Mutations in a minibinder against the molybdopterin synthase catalytic subunit

The target is the molybdopterin synthase catalytic subunit: MIRILVSDAPIDLGEEMRLAGDDGALATFTGTVRADDGVSELMLEHYPGATERALQALAEEATGRWSLSRATIVHRVGAMVPGDRIVFVAAGAAHRQAALDACAFLIDRLKTDAPFWKREQVGGQHRWVERRDSDDASAAKWQH

The starting binder, and initial template, is: SKKELVEKIAALLEEYFRKAGVSEEDIEDLLRQVREAAAKIAGESMKKFKSIMKENALQLIKLYVDDKKLQKEFAEKLQEVLDEFPNDN

This is the structural model for those sequences.
């Protein structure tokens, strides 16, 4: 039912789609590393245990709120380059709207709820990326 | 120094994790990881170091301490600790 994976291995979309199930409607999202502003490498760090606990709690919240049959969050960490798949989210529900809303909820909330921290390499320079106000605003729209 | 700041942050985290009943094993693992994270950013300015450590500490407290009064109390004490270490630009 709930599947959480945080790993430095490439995301296997075919396997994740197969595991996400077949109960009515399935909504999915795949995020990739962007080449914005000349970014040549992304290093994403997490807190093993704590990050997974946060993602598990988020998936449980979504499952309760939309009566999901499936909730999947697979997040890649470590060194990545533009084009690499960084996150896969799936939400399975009996009806289309529940699946779509839950998937959007998971995407919006994971950036603020789970402890990740990242460094980008631009022109041979490293910078640590702070959480943005737009990330907080996206998460806040789901607080009811 | 950043080492002193990290140890004060770790001590404060430990206090509040204990108040929340977090297991000794989880506390030790979390504090080890906080120290490892601090080492990775030790080359940053003190201002940026404090900002990142503050955000990480608040996220960990939110995850492990359900009591919102304790979360607020932690945030206030964390800021007092951070203020003891002037920013270097």

All structures and binding outcomes here are computer predictions from a model of the interface, not measurements.

We begin with N56F, on helix 3 of the binder, where the asparagine lies against target Y47 and hydrogen bonds to it. The mutation severely compromises predicted affinity, and the template is unchanged. The model cannot place the mutant reliably, so there are no new contacts to read. Presumably the phenyl ring is too bulky here, and it cannot replace the amide's hydrogen bond.

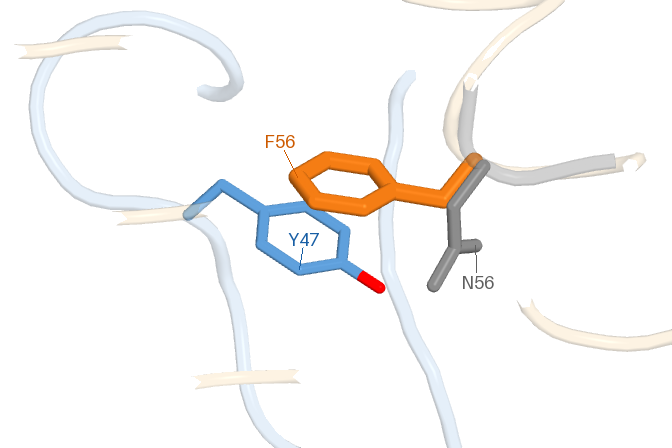
N56F beside target Y47, with the old side chain in gray, the new one in orange and the target residue in blue. In every panel, a dashed line is a polar contact in that particular model; only those that persist from model to model count as bonds in the text.

Q33I alters a helix 2 glutamine that rests on target Y47 and hydrogen bonds to the backbone of neighboring P48. The predicted outcome for engagement of the target is a large loss, so glutamine stays. No dependable binding mode emerges. Either the missing hydrogen bond or the shape of isoleucine, which branches right next to the helix backbone, could be responsible.

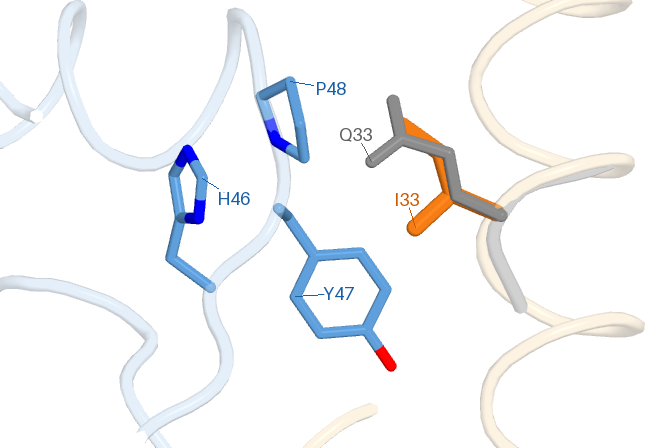
Q33I, superimposed on the earlier design's pose, with target H46, Y47 and P48.

E55R reverses the charge of a helix 3 glutamate that forms a salt bridge with target R131. According to the prediction, this makes the binder better at holding the target, and the mutant becomes the template. The arginine still lies against R131, despite their like charges, and hydrogen bonds to the target backbone at K111 and F116. The original salt bridge is apparently dispensable.

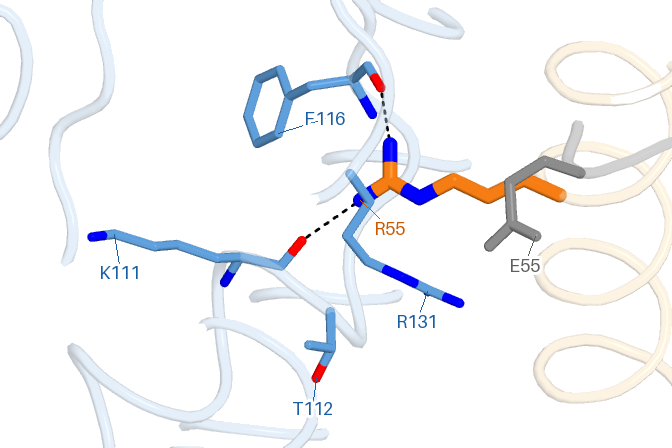
E55R with target K111, T112, F116 and R131.

Y64M replaces a helix 3 tyrosine that sits against A50 and R53 on a target helix. Bearing this substitution, the binder is expected to bind far less strongly, and we keep the tyrosine. The modelled complex is too uncertain to interpret, but a flexible methionine is plausibly a poor stand-in for a broad, rigid ring on this surface.

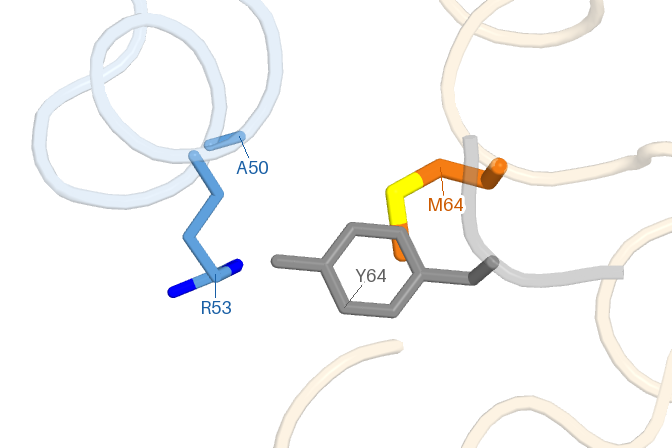
Y64M with target A50 and R53.

V34M lengthens a helix 2 residue in contact with target Y47. The mutant binds worse in the model and is set aside. Methionine only grazes Y47, and binder N56 loses both its packing and its hydrogen bond with that ring. Binder L63 trades target R53 for P115, while binder I52 and N56 pick up target W117. The longer side chain seems to disturb the arrangement around Y47, at a cost the new contacts do not repay.

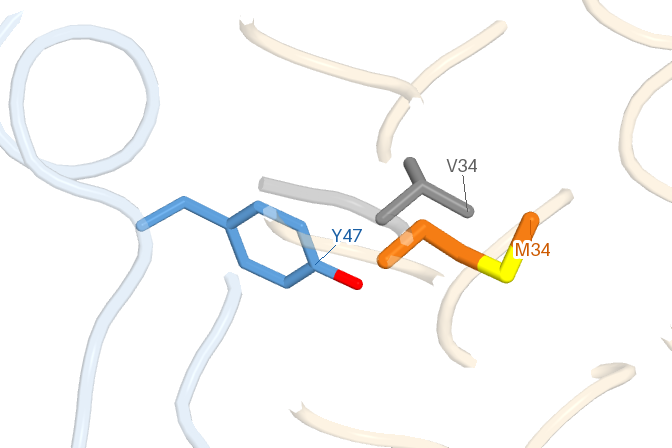
V34M beside target Y47.

R55K exchanges the binder arginine, which touches target R131 and bonds to the K111 and F116 backbone, for another cation. The mutation essentially spares predicted affinity, and the template retains arginine. Lysine stays against R131 but makes neither backbone bond, and binder V34 slips off target Y47. Those bonds therefore probably do not explain the gain over glutamate. A long cationic side chain, or simply removal of the acid, may be what counts, though the contacts do not show why.

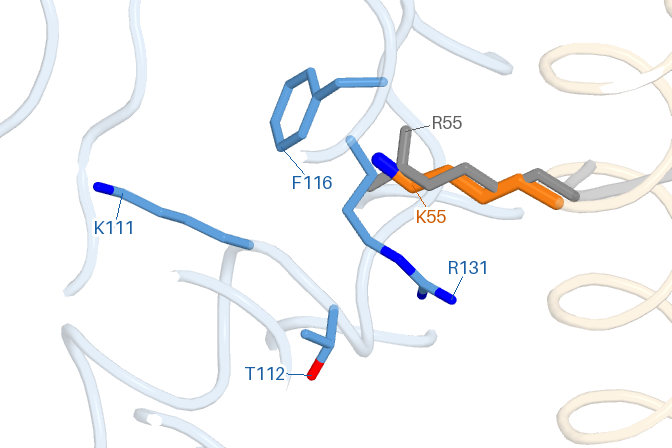
R55K with target K111, T112, F116 and R131.

K40I and L60E come together. The helix 2 lysine makes a salt bridge with target E45, and the helix 3 leucine leans on target Y47. The computed outcome is a heavy loss of engagement, and neither mutation is kept. The binder has no trustworthy placement. Breaking an ion pair and pushing a carboxylate against an aromatic ring could each be costly, and this mutant cannot separate them.

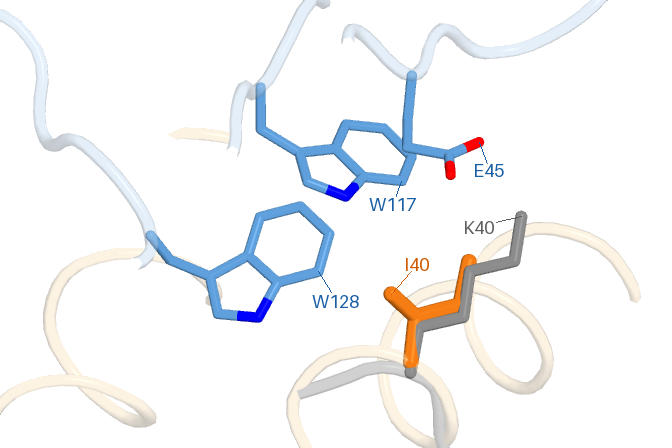
K40I, superimposed on the earlier design's pose, with target E45, W117 and W128.

I41L moves the branch point of a helix 2 side chain that touches target W128. The prediction makes this binder far better at holding the target, and it becomes the template, with R55 retained. Leucine reaches target W117 as well as W128, although binder V34 loses touch with target Y47. Branching one carbon farther out probably lets the same nonpolar volume fit against both tryptophans.

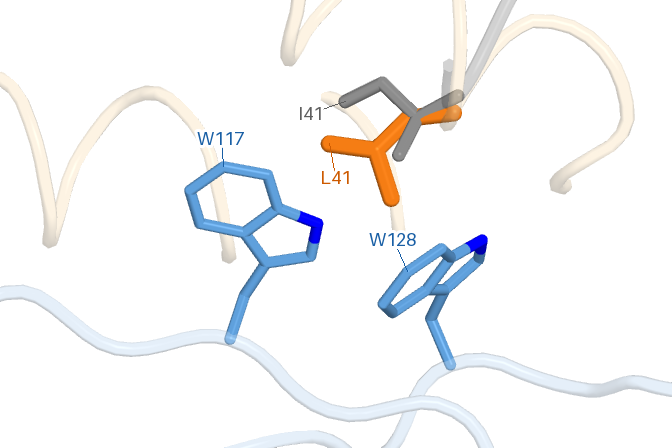
I41L with target W117 and W128.

I52F puts a ring on helix 3, where isoleucine contacts the same target pair, W117 and W128. With this substitution the binder is predicted to bind less strongly, so isoleucine remains. Phenylalanine still touches both tryptophans, but E44 in the binder's loop loses contact with W128. The rigid ring may crowd the site enough to displace its neighbors.

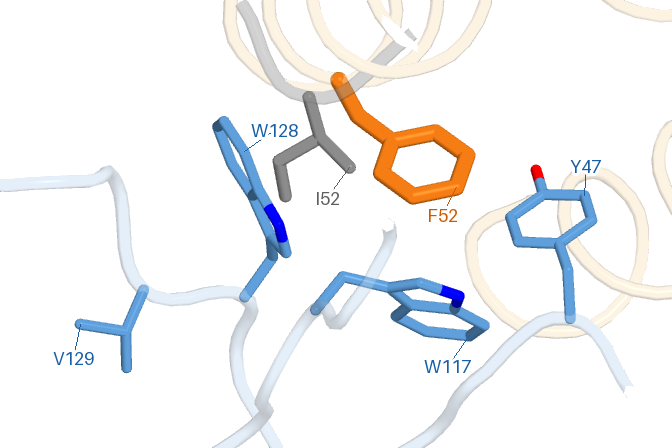
I52F with target Y47, W117, W128 and V129.

Q33L returns to the binder glutamine that meets target Y47 and the P48 backbone. The mutant binds about as well in the model, and the template keeps Q33. Leucine gives up the hydrogen bond and nestles against both Y47 and P48. The bond thus looks replaceable by packing, and the trouble with isoleucine more likely lies in its shape, although the template has changed between the two mutants.

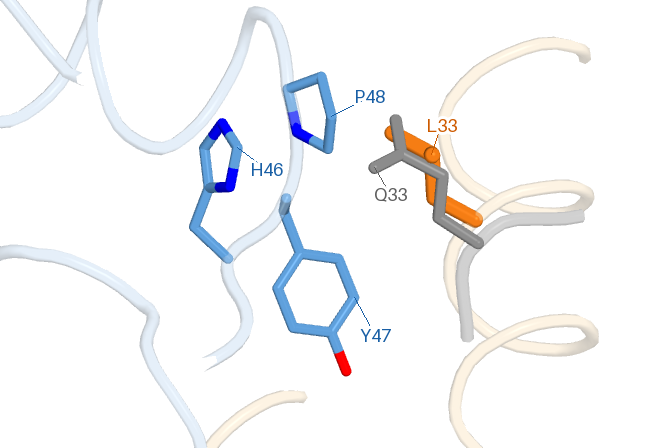
Q33L with target H46, Y47 and P48.

N56V removes the binder amide that, in this template, touches target Y47 and hydrogen bonds to both that residue and the target F116 backbone. The mutation sharply compromises computed affinity and is dropped. Valine contacts target Y47 and W117, binder Q59 takes over the hydrogen bonds, and binder L63 gains target P115. However, binder L41 and E44 come away from target W128, and binder R55 from target R131. Taken with N56F, this suggests that a polar link from position 56 to Y47 helps hold the whole interface in register.

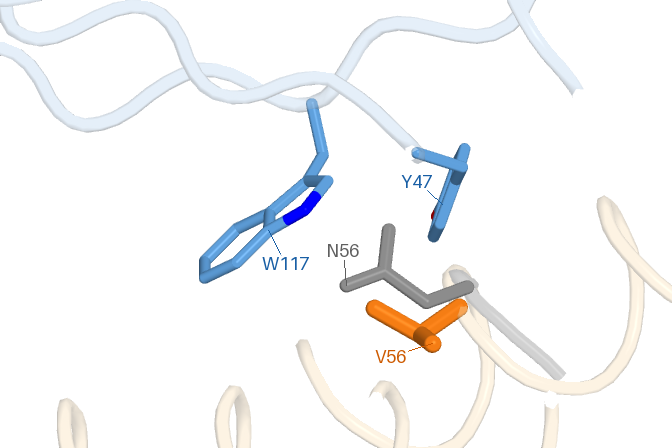
N56V, with the old binder superimposed on the new pose, beside target Y47 and W117.

A37S and K40R both fall on helix 2. The alanine and lysine each touch target W117, and the lysine also pairs with target E45. The predicted result for engagement is a large loss, leaving the template as it is. Serine touches W117 and hydrogen bonds to target Y47, while arginine keeps the salt bridge but leaves W117. Binder L41 also loses W117, though binder N56 gains it. Poorer packing around that tryptophan is a reasonable explanation, but neither mutation can be singled out.

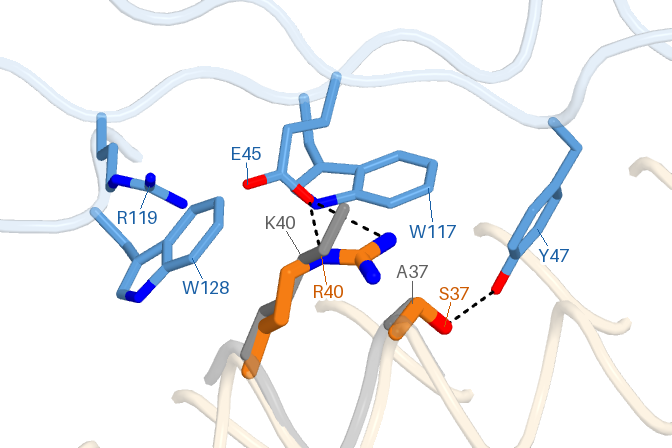
K40R and A37S with target E45, Y47, W117, R119 and W128.

L63I changes a helix 3 leucine lying on target A50, R53 and A54. According to the prediction, the binder now holds the target better, and I63 joins L41 and R55 in the template. Isoleucine preserves those contacts and adds target P115, and its backbone hydrogen bonds to R53. Its shape appears to suit the junction between the target helix and the proline's loop.

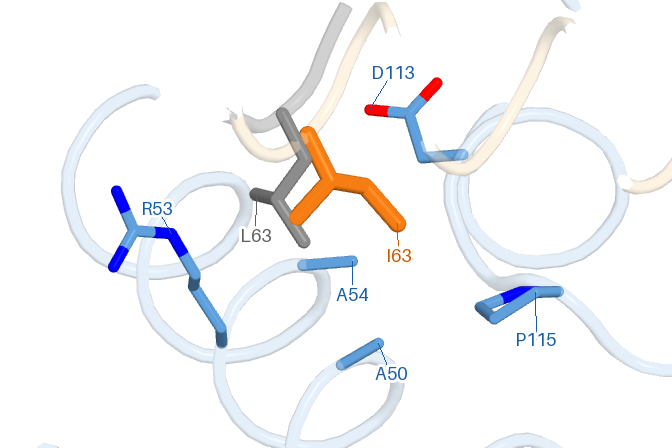
L63I with target A50, R53, A54, D113 and P115.

L41Y and L60F make two binder leucines aromatic, the former against target W117 and W128 and the latter against target Y47. Bearing both, the binder is expected to bind much less strongly, and the leucines stay. The rings keep those partners, with F60 adding target A50 and P115, and binder A37 gains Y47. But binder I63 loses A50 and its bond to target R53, binder S51 leaves target E130, and binder K62 approaches the like-charged target R109. The extra bulk at one or both positions probably shifts helix 3 out of its seat.

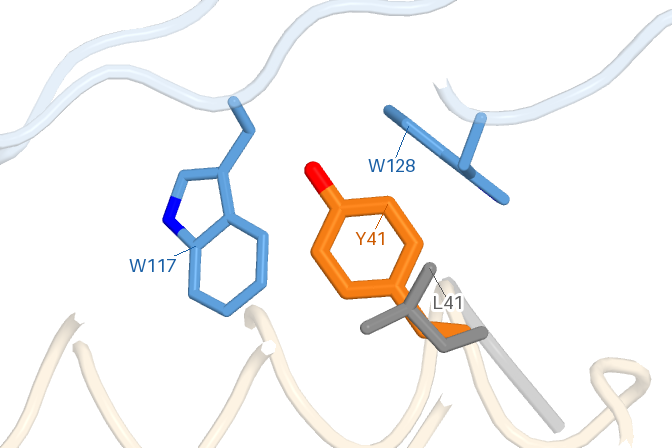
L41Y with target W117 and W128.

I52M and N56Q sit a turn apart on helix 3, where isoleucine touches target W117 and W128 and asparagine hydrogen bonds to target Y47. This double mutant is predicted to bind better and becomes the template. Methionine keeps both tryptophans and extends to target E130, against which binder S51 no longer packs. Glutamine preserves the Y47 bond and adds W117, and binder V34 regains Y47. Longer, flexible side chains of similar chemistry seem to fill this space well, although the credit belongs to the pair.

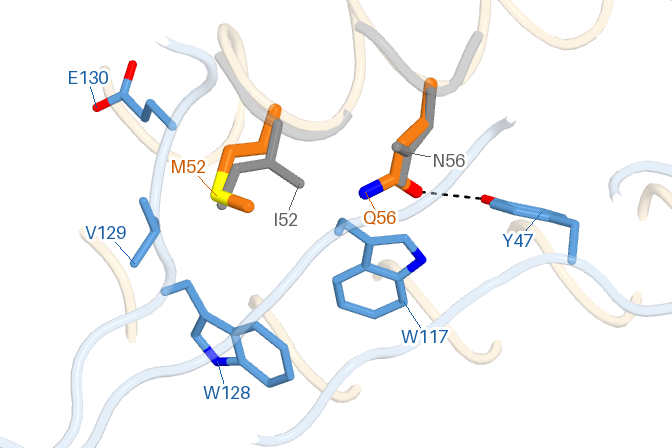
I52M and N56Q with target Y47, W117, W128, V129 and E130.

Q33R and I63F replace the binder glutamine at target Y47 and P48 and the isoleucine against target A50, R53, A54 and P115. Together they greatly compromise predicted affinity, and neither is carried forward. The model finds no convincing way to dock the mutant. Phenylalanine may overfill its site, or arginine may sit badly against the Y47 loop, but there are no contacts to tell us.

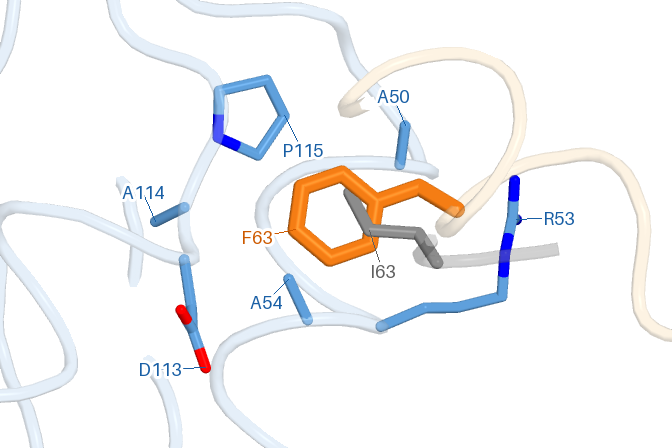
I63F with target A50, R53, A54, D113, A114 and P115.

Q59I and Y64F remove polar groups from helix 3. The glutamine touches target P115 and bonds to the target backbone at T112 and A114, while the tyrosine rests on target A50 and R53. The predicted outcome for engagement is no appreciable change, so the template stands. Isoleucine lies against A114 and P115, and phenylalanine keeps the tyrosine's partners. Binder R55 gains a bond to the target F116 backbone, and binder K62 nears the positive charge of target R109. Read alongside Y64M, this suggests that the ring at 64 matters more than its hydroxyl, though the two mutations could be offsetting each other.

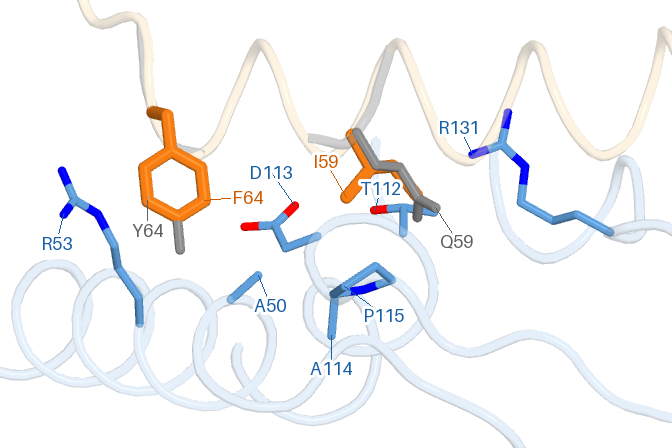
Q59I and Y64F with target A50, R53, T112, D113, A114, P115 and R131.

The best design overall carries I41L, I52M, E55R, N56Q and L63I. Its interface is modelled with confidence, and it is predicted to bind far better than the starting binder.

Its sequence is: SKKELVEKIAALLEEYFRKAGVSEEDIEDLLRQVREAAAKLAGESMKKFKSMMKRQALQLIKIYVDDKKLQKEFAEKLQEVLDEFPNDN

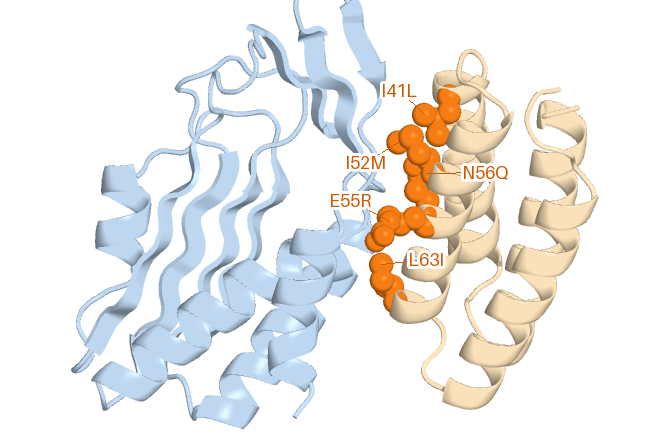
The whole final complex, with the target in pale blue, the binder in pale orange and the side chains that differ from the start as orange spheres.

The predictions favor a binder whose helices 2 and 3 fit closely around target Y47, W117 and W128. Against the tryptophans, they prefer nonpolar side chains without rings: leucine at binder position 41 and, paired with Q56, methionine at 52. The best design also keeps the small A37 on target W117, and K40 in a salt bridge with target E45, though neither was varied alone. Target Y47 appears to want a hydrogen-bonding amide at binder position 56, surrounded by V34, L60 and either glutamine or leucine at 33.

Elsewhere on the binder's helix 3, the predictions favor arginine or lysine over glutamate at 55, isoleucine at 63 and an aromatic ring at 64, while 59 seems to accept either hydrogen bonding or nonpolar packing. They disfavor phenylalanine or valine at 56, isoleucine at 33 and methionine at 34 or 64. Every mutant that introduces a ring where there was none, at 41, 52, 56, 60 or 63, is also predicted to bind worse, although several of those changes come in pairs. In the model, this target rewards modest adjustments of shape and reach more than added bulk.